The target was a protein tyrosine phosphatase from Chloroflexineae.

Target sequence: MQTVLFICTGNYYRSRYAELLFNVLQVPGWCADSRGLRLSMANLGPIWPPVLERLQQRGFSPPHEVRWPLALGEEELVRAALVIALDETEHRPLIQQHFPMWADRIRYWQTPDLPALPAEVAFHRIEQGVQALIDELQTR

Starting minibinder, 71 residues: SELAEIKRLYQEDPEAAIRRLLKLRGVSDEEIDAFYDAYNRGDWEEAKKLAAERVGQQLKEEDYEEFGPPI

Co-folded model of the target and the binder:
Amino acid sequence: MQTVLFICTGNYYRSRYAELLFNVLQVPGWCADSRGLRLSMANLGPIWPPVLERLQQRGFSPPHEVRWPLALGEEELVRAALVIALDETEHRPLIQQHFPMWADRIRYWQTPDLPALPAEVAFHRIEQGVQALIDELQTR
Amino acid sequence: SELAEIKRLYQEDPEAAIRRLLKLRGVSDEEIDAFYDAYNRGDWEEAKKLAAERVGQQLKEEDYEEFGPPI
Repeated sequence: MQTVLFICTGNYYRSRYAELLFNVLQVPGWCADSRGLRLSMANLGPIWPPVLERLQQRGFSPPHEVRWPLALGEEELVRAALVIALDETEHRPLIQQHFPMWADRIRYWQTPDLPALPAEVAFHRIEQGVQALIDELQTR
Repeated sequence: SELAEIKRLYQEDPEAAIRRLLKLRGVSDEEIDAFYDAYNRGDWEEAKKLAAERVGQQLKEEDYEEFGPPI
């Protein structure tokens, strides 16, 4: 079992959607996990509810229980077979600051946070990114 | 400070830390319970409504500076 690690800032919205979507698509030999670079306690629940609503709109059952956001540690980076940060502009500087050996070893997408990118557009970009990733993994 | 203590608690028990923050801001246990009961029922519209109408309105500017912006 190999892990794809998705990273965003808060682990409340973007990386959580990427993780859940990847896992419901059930890629053999692979699972996803996610972490945040800077958790915000102003995010008052375990997950942003529109993430779960979007998953349901796509025809998948949301999980019965959802975990709370988790901070990124080096042990997660070492364990993962592939690491993807959701937005290079936002996340590369944070990764350079806290995990400098990893900043050039991570794959970067371009999915800015609210309010810069509306959630509907971000969900669509994540869906495209996850599908492209799955296609890549299945041709290995 | 109490915010610093809450921030440290978040690393061990995020739900307890959030409850403590909300109570510091004057949100009652009953309101917090209603918010999380909505999550537990899968009533995402109700959870979103409670967050927007009551729970989120109690956060102060200094909370965002200490914990970062939401999302």

The site was mostly loop: target R38 through W48, plus W68 and P69, with helical P49, P50 and E53 alongside. All structures and outcomes here were computed rather than measured, and real binding may differ.

At the start, binder I6, Y10, I18 and L21 gathered around target M41, while binder P14, E15, I18 and Y36 met target W68. Binder Y36 and Y39 hydrogen-bonded to the target backbone at L44 and I47, respectively. Each round modified the best design so far, called the baseline.

## Round 1: I6V, Y10F, W44K

Bearing I6V, Y10F and W44K, the binder was predicted to bind far less strongly. Binder I6 and Y10 had covered target M41, and W44 had lain against target P49, L52 and E53. The variant had no reliable placement. Reduced nonpolar surface was a plausible cause, though no single substitution could be blamed.

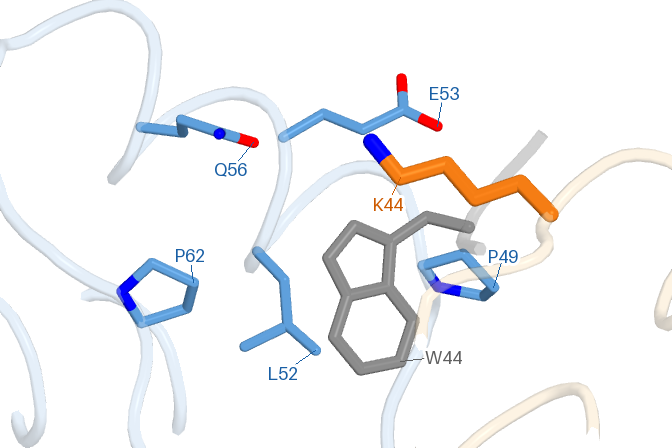
W44K near target P49, L52 and E53, with the old side chain gray, the new one orange and target residues blue. Throughout, dashed lines are the polar contacts of just the one model drawn; the discussion ignores those that don't recur across predictions.

## Round 2: F35Y, E53Q

In silico, the binder substitutions F35Y and E53Q raised affinity greatly, and both were carried forward. Binder F35 had rested on target L44 and G45, whereas tyrosine, with its added hydroxyl, only grazed them and N43. Binder position 53 made no lasting contact either way. Elsewhere, binder Y10 gained packing against target W68, and Y39 against target I47, suggesting an indirect benefit.

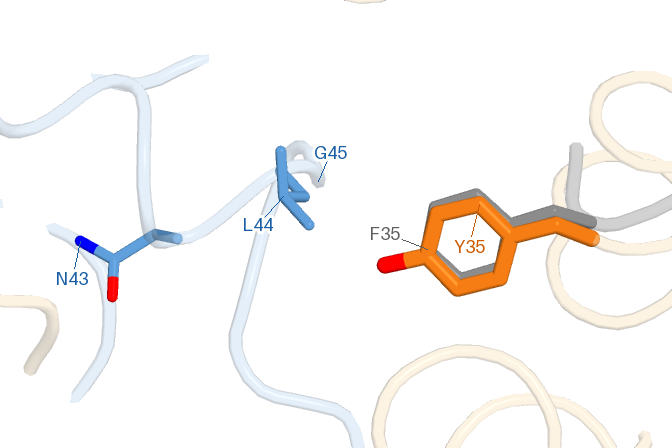
F35Y beside target N43, L44 and G45.

## Round 3: E46A, D63E

Relative to the baseline, E46A with D63E was predicted to bind far worse. Neither position engaged the target before or after. Despite some new contacts elsewhere, binder Y10 left target W68, and Y36 lost its hydrogen bond to the target L44 backbone. Those losses may have mattered, but their link to the substitutions was unclear.

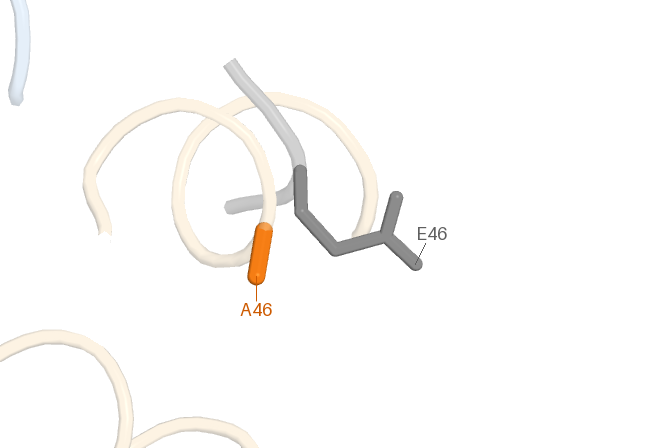
E46A, with no target residue near enough to draw.

## Round 4: K49Q, D63E, E65K

The modelled complex with the K49Q, D63E and E65K variant was much less tight than the baseline. None of the original side chains had held a steady target contact, and the variant could not be placed reliably. The binder's surface charges were rearranged, but the contacts offered no explanation.

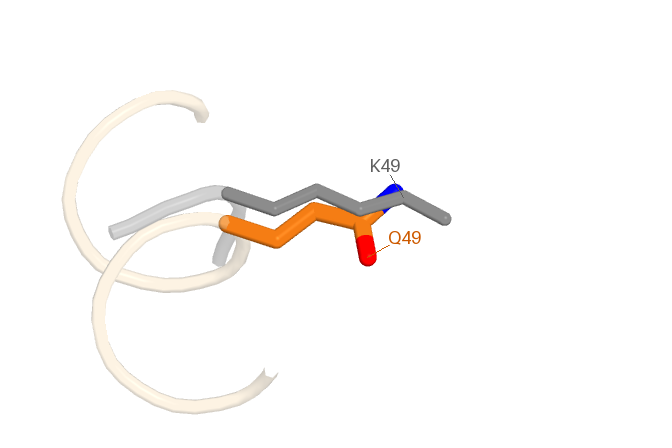
K49Q, with no target residue within drawing range.

## Round 5: K49Q, D63E

When it came to K49Q and D63E alone, predicted binding again got much worse, with no dependable pose. E65K was therefore not required for such a drop. Why removing one positive charge and lengthening one acid should hurt, at positions without steady contacts, remained unexplained.

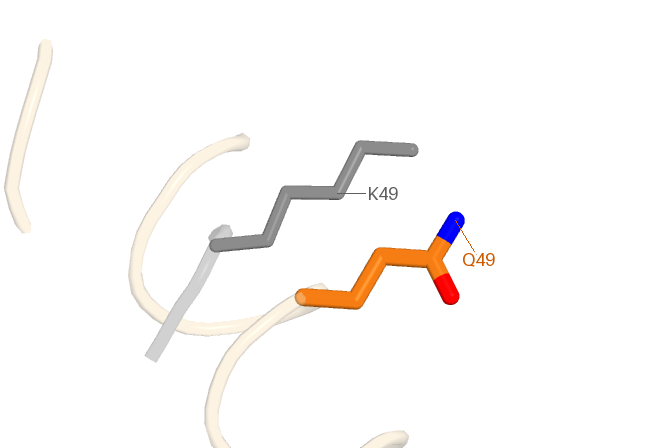
K49Q, too far from the target for its residues to appear.

## Round 6: I18H, E45P

Next came I18H with E45P, which sharply worsened computed binding. Binder I18 had nestled among target M41, L44 and W68, a nonpolar cluster probably ill suited to histidine. E45P removed a negative charge near target E53 but put proline, which lacks a backbone NH, into a helix. The variant's pose was uncertain, and either substitution could have been responsible.

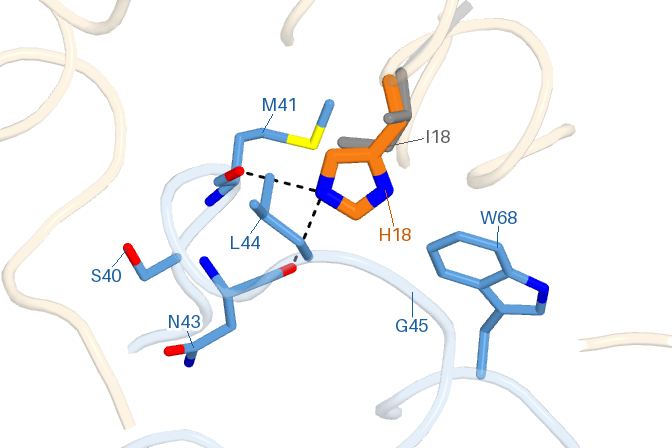
I18H among target M41, L44 and W68.

## Round 7: Y36M, Y39L, I71W

Carrying Y36M, Y39L and I71W, the binder was expected to bind much more weakly. Both tyrosines had hydrogen-bonded to the target backbone through hydroxyls that methionine and leucine lack. Binder I71 had touched target Y12, Y13, W48, D113 and L114, where tryptophan would need more room. No trustworthy pose emerged to separate these possibilities.

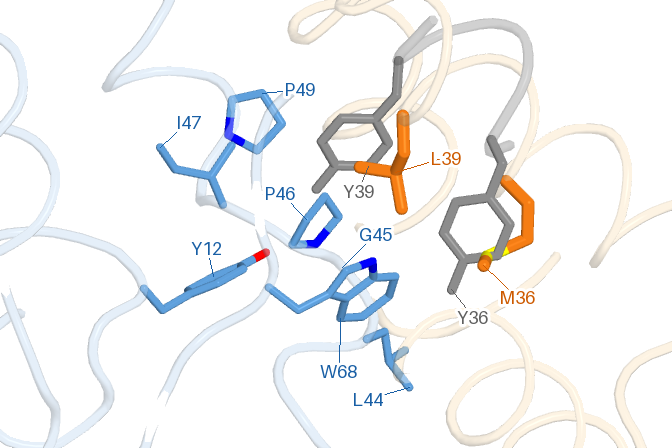
Y39L and Y36M, laid onto the earlier pose, near target L44, I47, P49 and W68.

## Round 8: Y10V, V55M

In silico, Y10V with V55M lowered affinity. Binder Y10 had spanned target M41 and W68, while the shorter valine met target L39 and M41. Position 55 still only brushed target L44. Binder Q11 and P14 gained contacts with target L39, but hydrogen bonds from binder Y36 to target L44 and binder F67 to target S40 disappeared, apparently a poor trade.

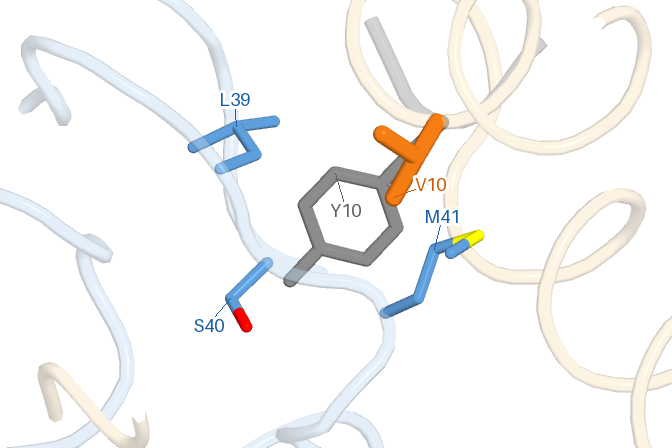
Y10V near target L39, S40 and M41, with the old binder laid onto the new pose.

## Round 9: A51P, D63E

Against the baseline, A51P with D63E was predicted to bind better, and both were kept. The pose shifted, and binder E63 formed a hydrogen bond to target S40 that the shorter aspartate had not. Binder L21, Y35 and W44 gained packing on target M41, L44 and P50, respectively, while some other packing was lost.

Binder position 51 made no steady contact as alanine or proline. Since D63E had appeared in three weaker variants, its value probably depended on context. Proline may have reshaped their shared helix and brought the glutamate within reach.

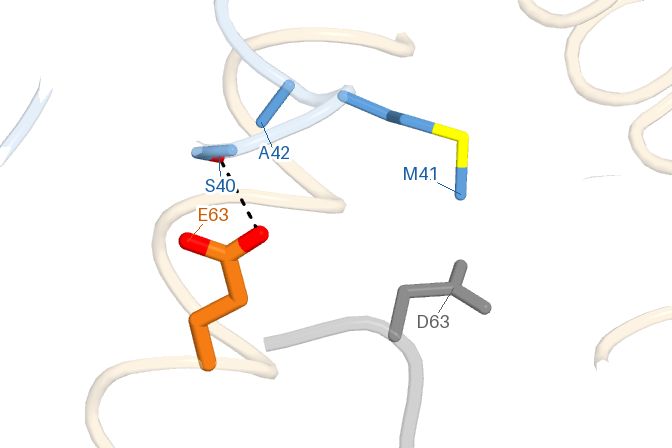
D63E near target S40, M41 and A42, with the old binder laid onto the new pose.

## Round 10: L22A, Y36F, F67Y

The complex with the L22A, Y36F and F67Y variant was computed to be far weaker than the baseline. Lacking a hydroxyl, binder F36 lost the hydrogen bond to target L44 and leaned on target W68. Position 22 lost its faint touch on target L44, and position 67 moved from grazing target R38 to meeting target P115. The shifted pose also shed packing on target P49 and P50, so several losses probably contributed.

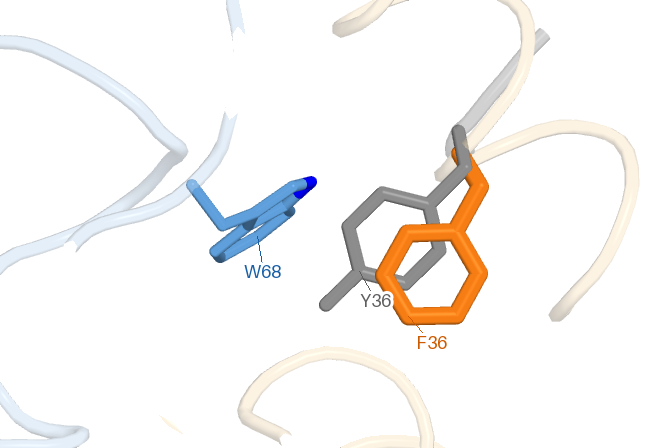
Y36F beside target W68, with the old binder laid onto the new pose.

## Round 11: Q53D, P70T

In silico, Q53D with P70T reduced affinity greatly. Binder Q53 had skimmed target L44 and P70 had rested on target E90, but neither replacement kept a steady contact. As the pose moved, binder L21 left target M41 and Y36 lost its bond to the target backbone, suggesting a disturbed grip on the loop.

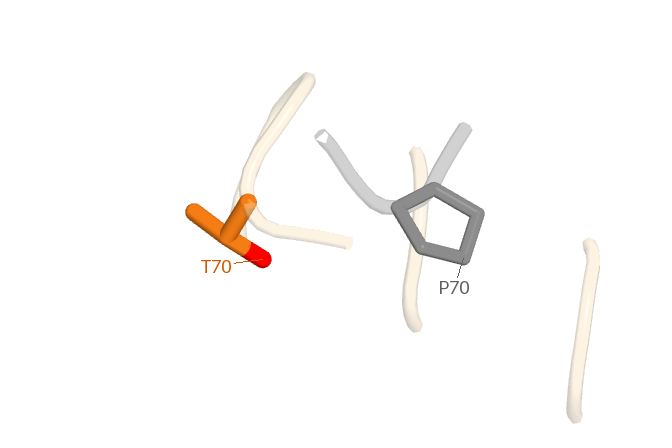
P70T, with the old binder laid onto the new pose and no target residue close enough to draw.

## Round 12: L21M, W44A

When it came to L21M with W44A, modelled binding got worse. Methionine preserved leucine's contact with target M41, but alanine could not replace the tryptophan ring against target P49 and P50. Binder K60 also lost a hydrogen bond to target N43. Aromatic faces suit proline rings, making W44A the likelier cause, although it was not tested alone.

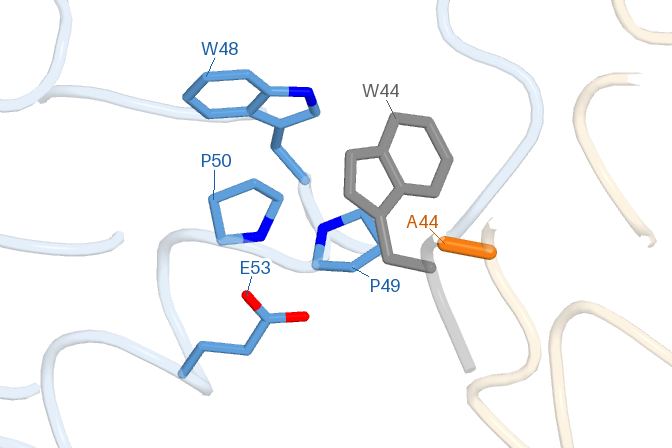
W44A opposite target W48, P49, P50 and E53.

## Round 13: P14W, P70L, I71H

Next came P14W, P70L and I71H, which greatly worsened predicted binding. Binder position 14 stayed against target W68. In a shifted pose, the binder's tail left target E90 and P93, formed hydrogen bonds with target N43 and D113, and set H71 against target Y12 and Y13. These added contacts did not explain the decline.

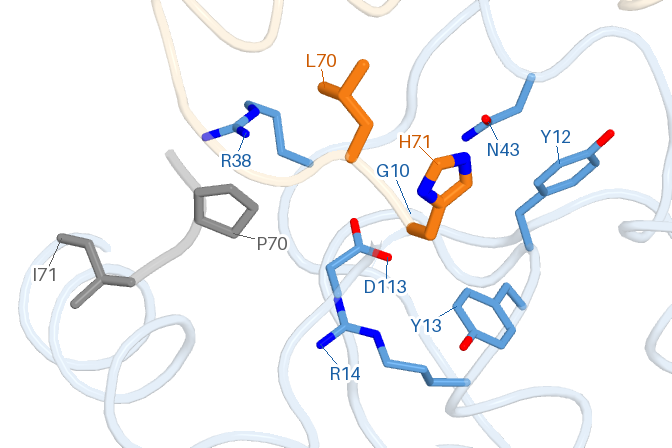
I71H and P70L near target Y12, Y13, N43 and D113, with the old binder laid onto the new pose.

## Round 14: K7R, Y10R, A52V

Bearing K7R, Y10R and A52V, the binder was predicted to bind far less strongly. Binder K7 and Y10 had both contacted target M41, and only R10 still did. Position 52 remained marginal against target L44. Binder I6 also left target M41, and K60 lost its bond to target N43. A charged arginine may have sheltered the methionine less well than an aromatic ring.

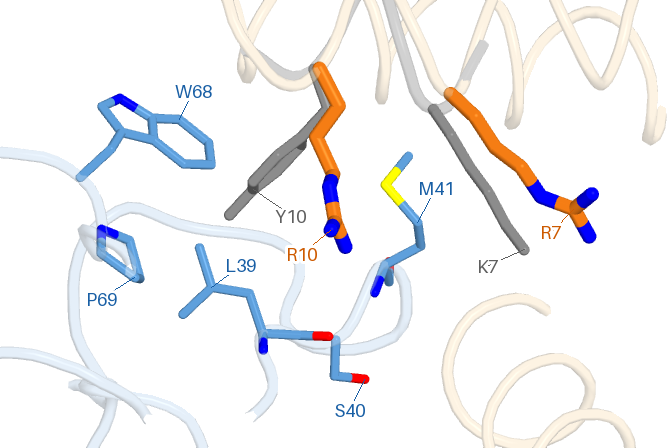
Y10R and K7R near target L39, M41 and W68.

## Round 15: K49Q, E65K, I71Q

In silico, K49Q, E65K and I71Q together raised affinity, and all three joined the baseline. Binder positions 49 and 65 still made no steady contact, and polar Q71 gave up isoleucine's contact with target P93. Binder I18 regained target M41, a possible indirect benefit. K49Q and E65K had both appeared in a much weaker variant in round 4, again pointing to context.

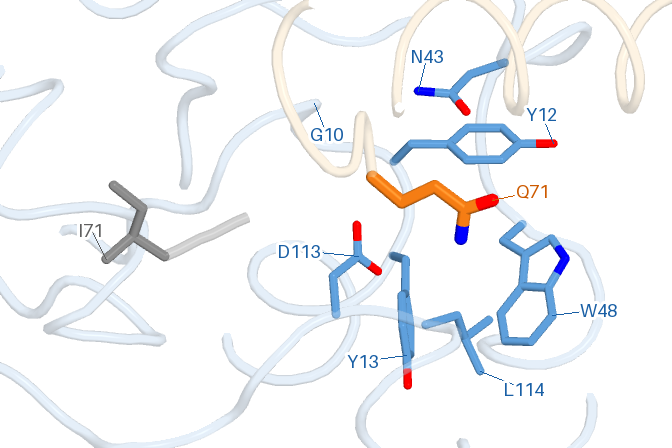
I71Q near target Y12, Y13, W48 and D113, with the old binder laid onto the new pose.

## Round 16: E15F, A52W

Relative to the baseline, E15F with A52W was expected to bind far worse. Binder E15 had lain against target W68, and A52 had just reached target L44. Two bulky rings may have crowded the interface, but the pose was too uncertain to confirm this.

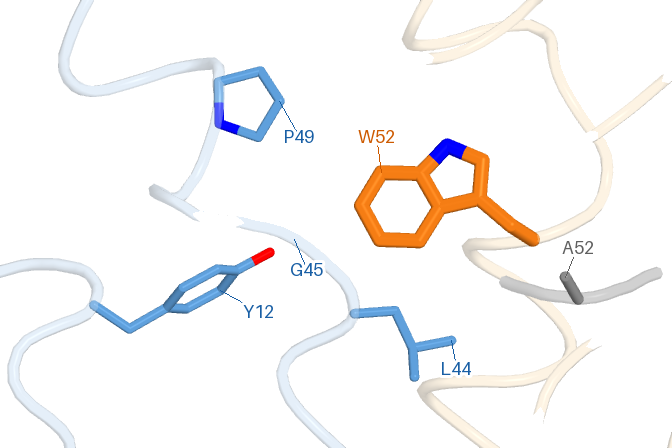
A52W near target Y12, L44, G45 and P49.

## The resulting design

The best design came from round 15 and was predicted to bind far better than the start, with a confidently modelled interface. It carried F35Y, K49Q, A51P, E53Q, D63E, E65K and I71Q.

Final sequence: SELAEIKRLYQEDPEAAIRRLLKLRGVSDEEIDAYYDAYNRGDWEEAKQLPAQRVGQQLKEEEYKEFGPPQ

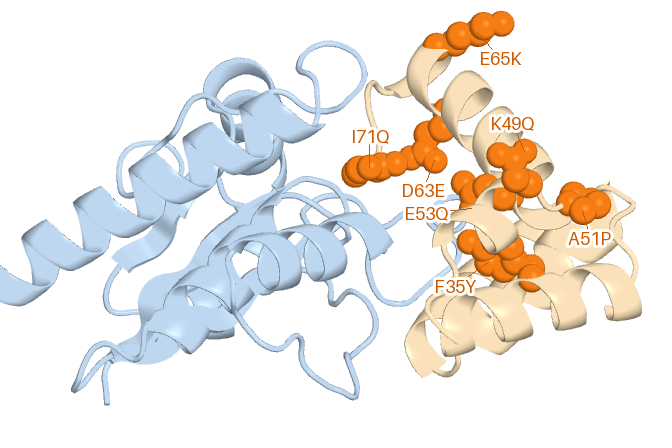
The final complex, with the target pale blue, the binder pale orange and side chains changed from the start as orange spheres.

The predictions favored nonpolar cover for target M41, supplied by binder I6, Y10, I18 and L21, with P14, E15 and I18 against target W68. They favored tyrosines at binder 36 and 39 for hydrogen bonds to the target loop's backbone, Y35 against target L44, and a large aromatic at binder 44 over target W48, P49 and P50. Binder L59 and K60 covered target A42, while K60 and E63 supplied long polar side chains for target N43 and S40. E63 was favored only alongside binder P51.

Because substitutions came in groups, the cautions remained inferences. The predictions favored avoiding polar or charged replacements around target M41, loss of the binder's Y36 or Y39 hydroxyls or W44 ring, and added bulk at binder 52.